Design review of a minibinder against Mycoplasma gluconeogenesis factor

The target was gluconeogenesis factor from Mycoplasma, possibly a single domain of the full protein, and the binder was a 68-residue minibinder.

Target sequence: MKKVVTIGGGTGLSTLLNGVKYIENIEISAIVTVTDNGGSTGVLRDHFDIPAVGDIRRVLGALSRHRTDLEEQMEYRFENTGTHFDGHALGNLIISANIANSKDFAEGIKKTSKMLNVQGEVLPISNAKTNLVTKYTDGTISFGETSLANPEKDVDKIWVEGGEATQDAIKAIENADYVILGMGSLYTSLISNLVFPGIREAFVKTKAKVIYIANAFTEYGETDDYKLSDHINAIEKHTRQGLISEVIFPEGTLSKKTLLRYEEEKQFLVKNDVEEMEIKIAPLLYVNKEGQVRHNKHLLKTAIEKVIV

Starting binder: MRRFLRFLMENVDQTPFSSREKDYLRRLADRAQDEYRRYENGESEYDDLLIALLRYFFAFIRIIKRNR

Here is the predicted structure of the unmutated complex.
């Protein structure tokens, strides 16, 4: 039984988990970011001080053993009811209730995981929201996740203030056989989790093989003009040199229409400029019904199995 | 938790539901509040509170679907 830790964010992490959960003889610990409500004025936040839980709901859903009525209802989204429930999935409200009846954020997630019969563990990086701090190469500093992206500046380093990593997240990394990094925004979804003092030390101690699943596209203001080497260098700068053992680099046939749509948002395919380490190029990309480029979960499973077996 | 349960009750008032539907949801919210008191007093288990919460939300959803 191999211990596999995943670290990433957004829909990318849930896609990864939907593939990885079917790999035999592994134990999964998914480390998730604590995010705010996506704004300072959400009614649930103002009334209950409840953080945004959408990413966590998606991760819990991905690891849930499916087909119960409860699990299906967790995805119901309230819209146009005229109430403060509007904009939330039922799952967000239930997770929030579990947190509200817990000593900390991690306990609330653990209760929800038990309720959903989750495969493996879902571990928050911290019990408290932390302040992300960004230093740019020109010496200027910004505060907060939403302020990091600046198309006129290049990130030099980031760190977090105001919180500690959970012991369960630290121990998961220290005891892992494999750590899978990605998918998600390089700085705000991935590196932001890696720079916690206890987490950084865990990466120094761990004997885990570290696998990076590369982003398909750059992100405007965050990783403008980044090649694969720039992504790898950023991760290792914030952890340790030589951390990443293997990279899974996504490819796919994308239409000119799709590429132009991404260019309108100033997002460009990441170029593979790395020859000095093992790069596993995999045909992972497809275009969903909304015209968005996504990773195929079945092909992700296959690519990862080749690396961890 | 007390603030979350109060929020459920207050949210009913903002709905466009009928008086009968609002009263039903208020009763379910009251039952959840009673169950929380029982839970705090060691007279029930957490699962009992969770069931009471789910009854409120499922009823809310059924009313939405009926009124659409």
């Amino acid at each position: 039984m191999k211990k596999v830790v995943t670290i990433g964010g957004g829909t990318g992490l849930s896609t990864l988990l939907n593939g990885v959960k079917y790999i035999e003889n592994i134990e999964i610990s998914a480390i998730v970011t604590v995010t705010d409500n996506g704004g300072s004025t959400g009614v649930l936040r103002d009334h209950f001080d409840i953080p945004a839980v959408g990413d966590i709901r998606r991760v819990l859903g991905a690891l849930s053993r499916h087909r119960t009525d409860l699990e299906e209802q967790m995805e119901y989204r309230f819209e146009n009811t005229g109430t403060h429930f509007d904009g939330h999935a039922l799952g967000n409200l239930i997770i929030s209730a579990n947190i509200a009846n817990s000593k900390d954020f991690a306990e609330g997630i653990k209760k929800t995981s038990k309720m959903l019969n989750v495969q493996g563990e879902v571990l928050p990086i911290s019990n408290a929201k932390t302040n992300l701090v960004t230093k740019y190469t020109d010496g200027t500093i910004s505060f907060g996740e939403t302020s990091l992206a600046n198309p006129e500046k290049d990130v030099d380093k980031i760190w977090v203030e105001g919180g500690e990593a959970t012991q369960d997240a630290i121990k998961a990394i220290e005891n892992a056989d494999y750590v899978i990094l990605g998918m998600g925004s390089l700085y705000t979804s991935l590196i932001s989790n890696l720079v916690f003092p206890g987490i950084r030390e865990a990466f120094v101690k761990t004997k885990a093989k570290v696998i990076y699943i590369a982003n398909a596209f750059t992100e405007y203001g965050e990783t403008d003009d980044y090649k694969l080497s720039d992504h790898i260098n950023a991760i290792e700068k914030h952890t340790r040199q030589g951390l990443i053992s293997e990279v899974i680099f996504p490819e796919g046939t994308l239409s000119k229409k799709t590429l132009l749509r991404y260019e309108e948002e100033k997002q460009f395919l990441v170029k593979n400029d790395v020859e000095e380490m093992e790069i596993k190029i995999a045909p992972l990309l497809y275009v969903n019904k909304e015209g968005q480029v996504r990773h195929n979960k079945h092909l992700l499973k296959t690519a990862i199995e080749k690396v961890i077996v | 938790m007390r603030r979350f349960l109060r929020f459920l009750m207050e949210n009913v008032d903002q709905t466009p539901f009928s008086s009968r539907e609002k009263d039903y949801l208020r009763r379910l919210a009251d039952r959840a509040q009673d169950e929380y008191r029982r839970y705090e007093n060691g007279e029930s288990e957490y699962d009992d509170l969770l069931i009471a919460l789910l009854r409120y939300f499922f009823a809310f959803i059924r009313i939405i679907k009926r009124n659409r």

The site combined helical target residues, including Phe48, Leu90, Leu93, Ile94, Ala97, Asn98 and Met115, with a loop running from Tyr76 to Phe85. The binder met it mainly through helices 1 and 3. All structures and outcomes were computed, with each mutation's effect inferred from a predicted complex and never measured. Each trial was built on the best design so far, called the reference, and compared with it.

Trial 1. With Arg3Met and Tyr39Phe, the binder was predicted to bind less tightly. Arg3, in helix 1, had packed against target Phe48, while Tyr39, in helix 2, only grazed target Asn101. The mutations removed a charge and a hydroxyl, but the variant could not be placed reliably on the target, leaving the cause unclear. Neither was kept.

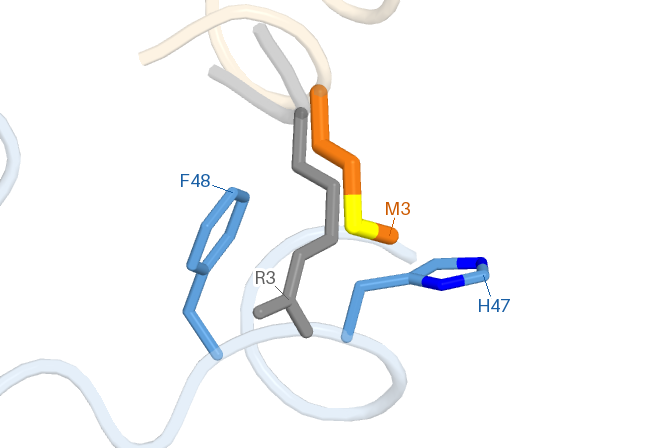
Binder mutation Arg3Met near target His47 and Phe48, with the old side chain in gray, the new one in orange and target residues in blue. Dashes in these pictures mark polar contacts in a single prediction; the text goes by what most predictions agree on, which may be fewer bonds.

Trial 2. Variant Gln14Glu with Leu54Gln showed a loss in predicted affinity. Gln14, in helix 1, had hydrogen-bonded to target His84, and Leu54, in helix 3, had rested on target Ile94. No dependable model of the complex emerged. A polar amide against isoleucine was plausibly costly, although the new charge at position 14 could also have contributed. The starting design remained the reference.

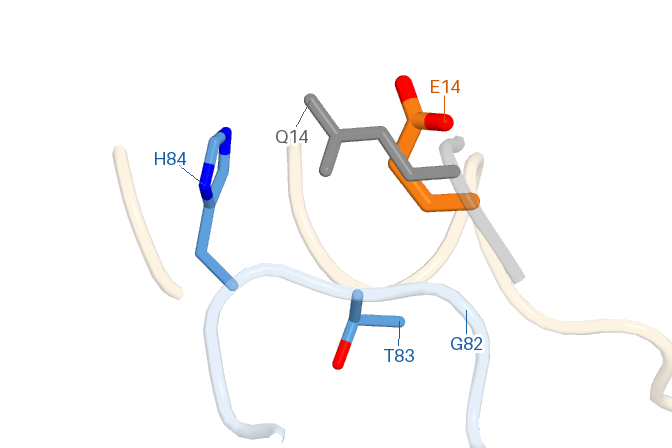
Binder mutation Gln14Glu beside target Gly82, Thr83 and His84.

Trial 3. With Phe4Tyr, modelled binding improved. The helix 1 phenylalanine had packed against target Phe48 and Ala97. Tyrosine preserved those contacts, reached target Ser96 and formed a hydrogen bond to the backbone of target Leu93. The gain belonged to this lone mutation, probably because the added hydroxyl found a partner while the ring kept its packing. This variant became the reference.

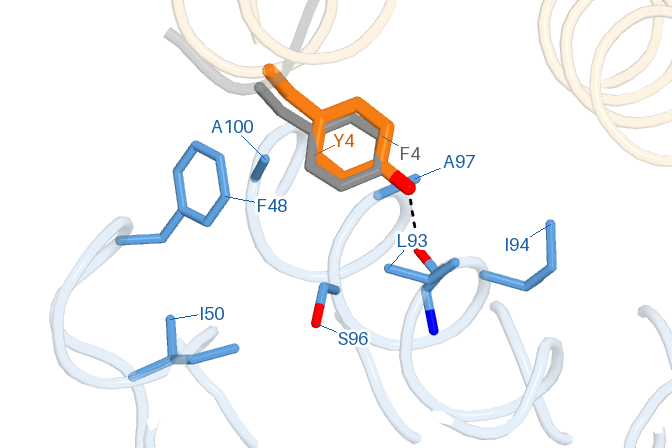
Binder mutation Phe4Tyr among target Phe48, Leu93, Ser96 and Ala97.

Trial 4. The variant carrying Leu50Met and Tyr56Phe, both in helix 3, was predicted to bind more strongly than the reference. Met50 retained leucine's contact with target Met115 and also reached target Asn98, while Phe56 lay against target Phe85 as tyrosine had. Binder Asn11 gained a further hydrogen bond to target His84. Methionine's flexible reach or a less polar ring beside Phe85 might have helped, but their effects were not separated. Both were carried forward.

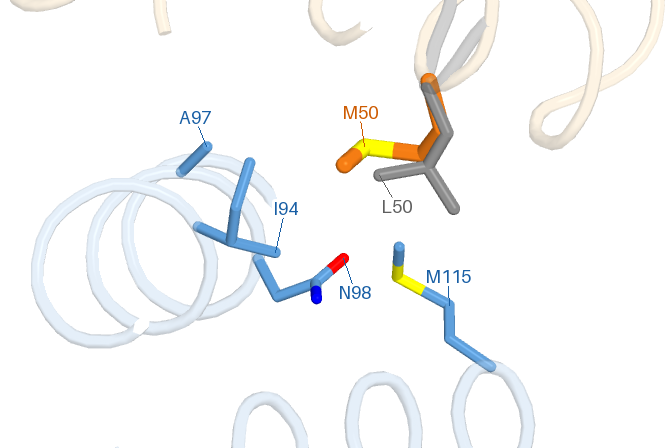
Binder mutation Leu50Met near target Ile94, Ala97, Asn98 and Met115.

Trial 5. In the Tyr4Trp and Leu8Tyr variant, predicted recognition of the target was far poorer than in the reference. In helix 1, Tyr4 had lain against target Phe48, Ser96, Ala97 and Ala100, and Leu8 against target Phe85. Tryptophan lacks the hydroxyl that suited the target Leu93 backbone, and both replacements were bulkier. Crowding was a reasonable suspicion, though the variant's placement was too uncertain to show it. Both were discarded.

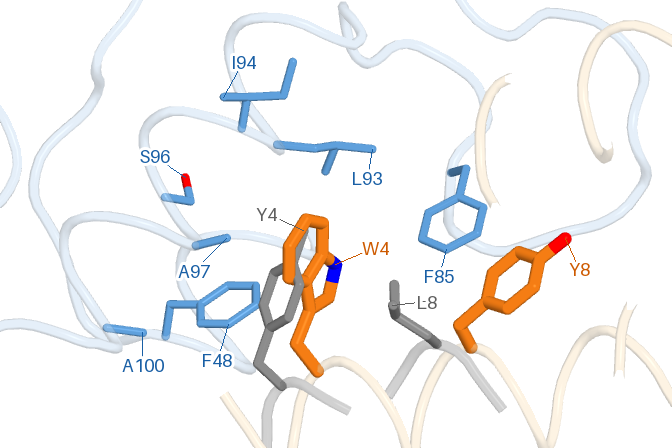
Binder mutations Tyr4Trp and Leu8Tyr with target Phe48, Phe85, Leu93 and Ala97.

Trial 6. Combining Leu8Tyr with Ile61Trp seemed to hurt predicted binding badly. Leu8 had contacted target Phe85, and Ile61, in helix 3, had packed against target Tyr76 and Phe78. Large rings may not have fitted where aliphatic side chains met these aromatics, but no reliable complex was available to inspect. Leu8Tyr was shared with the previous trial, making it a suspect without clearing either tryptophan. The reference was unchanged.

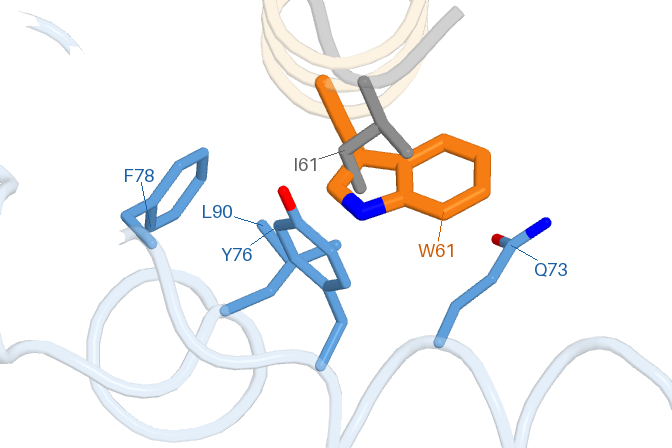
Binder mutation Ile61Trp near target Gln73, Tyr76, Phe78 and Leu90.

Trial 7. With Asn11Leu and Gln14Leu, both in helix 1, the binder was expected to bind far less tightly. Asn11 had packed against target Thr83 and Phe85 and hydrogen-bonded to both the backbone and side chain of target His84. Gln14 by then only brushed that loop. The variant had no trustworthy bound arrangement. Leucine's side chain cannot form hydrogen bonds, so position 11 was the likelier source of the loss. Neither mutation was kept.

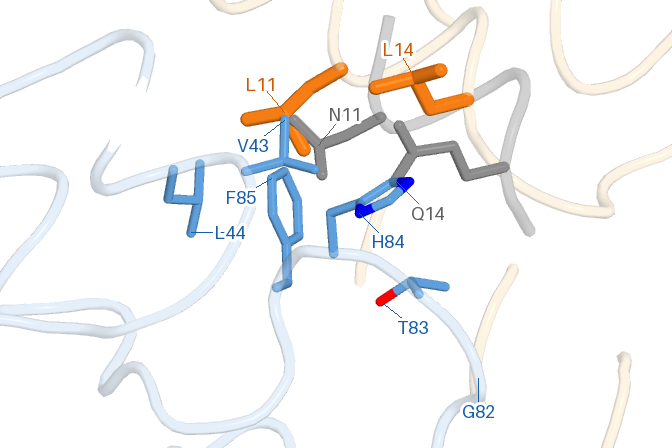
Binder mutations Asn11Leu and Gln14Leu beside target Gly82, Thr83, His84 and Phe85.

Trial 8. Variant Phe7Gly with Leu8Ala showed a large loss in computed affinity. Phe7 had spanned target His47, Phe48, His84 and Phe85, with neighbouring Leu8 also covering Phe85. The mutations stripped away much of this hydrophobic surface, and glycine may also have destabilized helix 1. These explanations remained tentative because the model could not settle on a convincing complex. The reference stood.

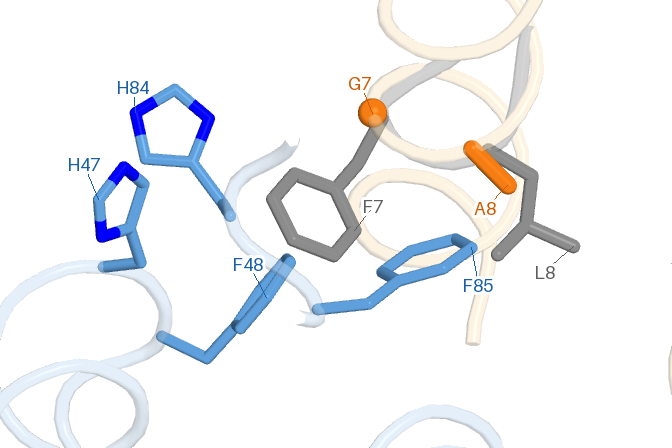
Binder mutations Phe7Gly and Leu8Ala, with the variant laid onto the earlier design's pose, near target His47, Phe48, His84 and Phe85.

Trial 9. With Asn11Gln and Gln14Met, predicted binding improved. Gln11 kept the packing on target Thr83 and Phe85 and the hydrogen bond to the target His84 backbone, while packing against that histidine in place of the side-chain bond. Met14 settled against target Gly82, Thr83 and His84, which glutamine had only skimmed. The contrast with the paired leucines suggested that this loop accepted a nonpolar neighbour provided an amide remained at position 11, though methionine's shape could also have mattered. Both entered the reference.

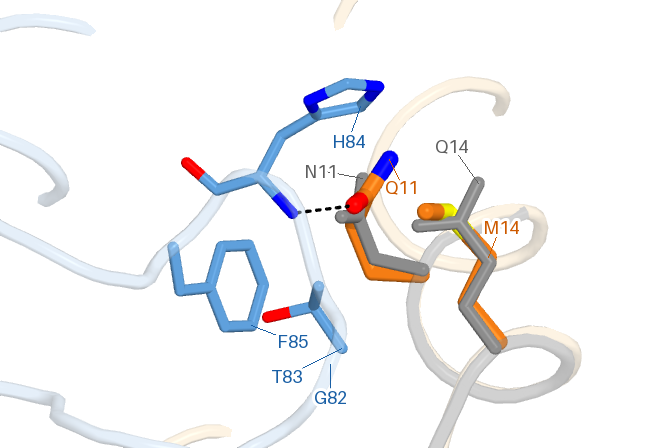
Binder mutations Asn11Gln and Gln14Met along target Gly82, Thr83, His84 and Phe85.

Trial 10. The Met1Ile variant was predicted to bind less strongly than the reference. At the binder's N-terminus, isoleucine kept methionine's packing on target Ala97 and Asn101 and its backbone-to-backbone hydrogen bond with target Ala100. It added packing on Ala100, and binder Arg68 gained a hydrogen bond to the target Glu79 backbone. These contacts did not explain the loss. Met1 was retained.

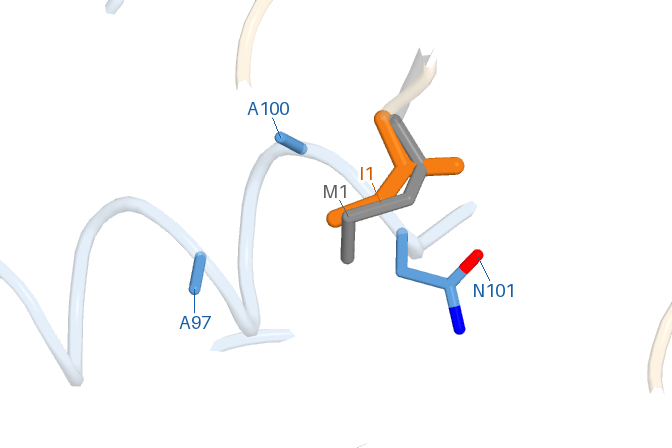
Binder mutation Met1Ile beside target Ala97, Ala100 and Asn101.

Trial 11. In the Ser44Val and Ile51Ala variant, modelled recognition of the target was improved over the reference. Neither binder position 44, in a loop, nor 51, in helix 3, touched the target consistently before or after. Elsewhere, binder Arg3 regained packing on target Phe48, and binder Met50 lost its contact with target Asn98. An indirect adjustment of the binder's shape was possible, but the contacts offered no clear explanation. Both mutations were carried forward.

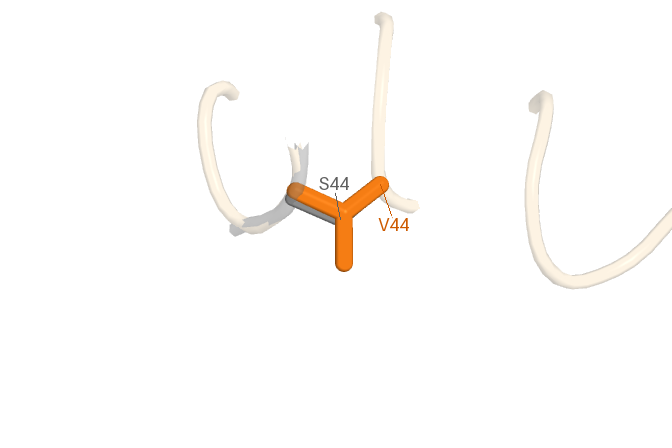
Binder mutation Ser44Val, with no target residue close enough to be drawn.

Trial 12. The Thr15Ser and Tyr46Phe pair seemed to hurt predicted binding. Binder loop residue 15 barely reached target Thr81 and Thr83 in either form. In helix 3, Phe46 still packed against target Asn101 and Lys111, but tyrosine's hydrogen bond to target Asn98 gave way to packing alone. Binder Arg3, Gln11 and Phe60 also lost contacts with target Phe48, His84 and Thr81, respectively. The missing hydroxyl was the likelier cause in these polar surroundings, although it was not tested alone. Neither mutation was kept.

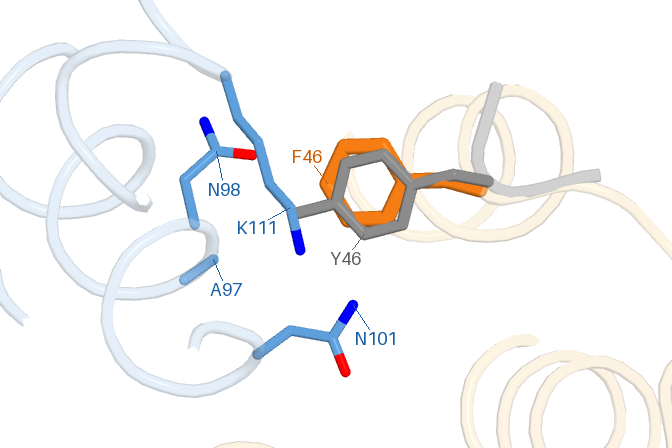
Binder mutation Tyr46Phe among target Ala97, Asn98, Asn101 and Lys111.

Trial 13. With Ile63Thr, the binder was predicted to bind about as tightly as the reference. This helix 3 position made no lasting target contact with either side chain, which probably explained its tolerance of a smaller, more polar residue. The reference kept Ile63.

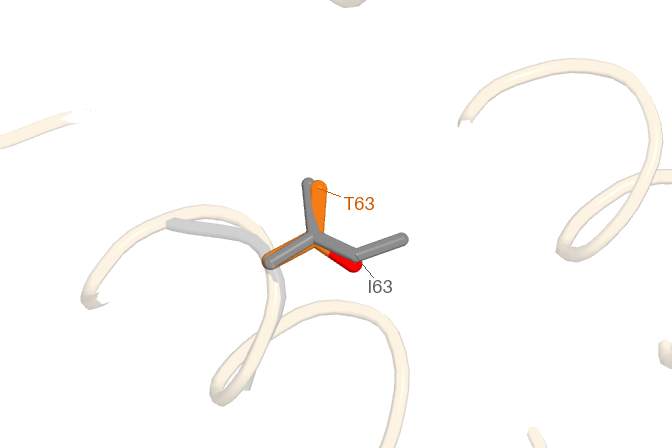
Binder mutation Ile63Thr, with no target residue near enough to be shown.

Trial 14. Variant Leu49Gly with Met50Ile showed a loss in predicted affinity. In helix 3, position 49 had no stable target contact either way, and Ile50 touched target Met115 as methionine had. Binder Tyr36 gained packing on target Asn101, but binder Met1 lost target Ala97 and binder Phe58 lost target Leu70. Glycine and beta-branched isoleucine favor helices less than the residues they replaced, so a disturbed helix might have accounted for these scattered changes. Both were discarded.

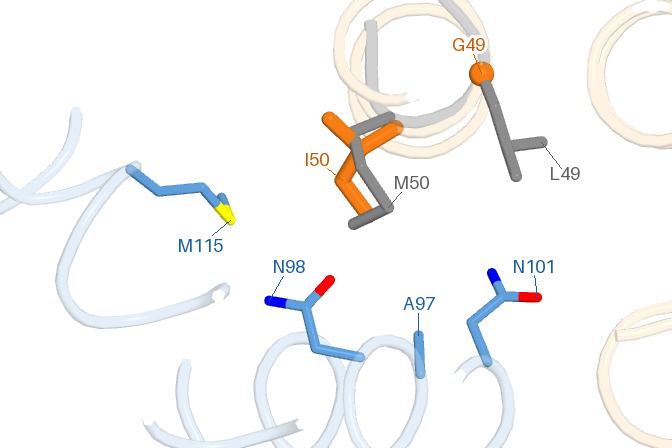
Binder mutations Met50Ile and Leu49Gly near target Ala97, Asn98, Asn101 and Met115.

The best design was the one from trial 11, carrying Phe4Tyr, Asn11Gln, Gln14Met, Ser44Val, Leu50Met, Ile51Ala and Tyr56Phe. It was predicted to bind far better than the starting design, with a confidently modelled interface.

Final binder: MRRYLRFLMEQVDMTPFSSREKDYLRRLADRAQDEYRRYENGEVEYDDLMAALLRFFFAFIRIIKRNR

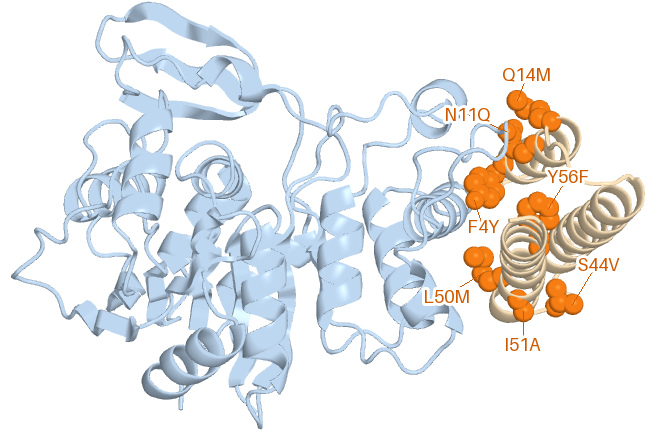
The whole final complex, with the target in pale blue, the binder in pale orange and side chains that differ from the start as orange spheres.

Overall, the predictions favored a hydrophobic interface centred on target Phe85. Binder Phe7, Leu8, Phe56, Phe57 and Phe60 surrounded that ring, while Leu54 covered target Ile94, Ile61 met target Tyr76 and Phe78, and Met50 met target Met115. Binder Phe57, Phe58, Phe60 and Ile64 contributed packing but were never varied.

The favored polar side chains had specific partners: binder Tyr4 with the target Leu93 backbone, Gln11 with target His84, and Tyr46 with target Asn98. Of these, only Tyr4 was supported by a single mutation. Methionine was preferred to isoleucine at binder position 1 and, alongside Gln11, suited position 14.

The predictions argued against enlarging binder positions 4, 8 and 61, shrinking 7 and 8, making 54 polar, removing the hydrogen-bonding groups at 11 and 46, and putting glycine in the contacting helices. Each of those cautions came from paired mutations, so none established the cost of an individual change.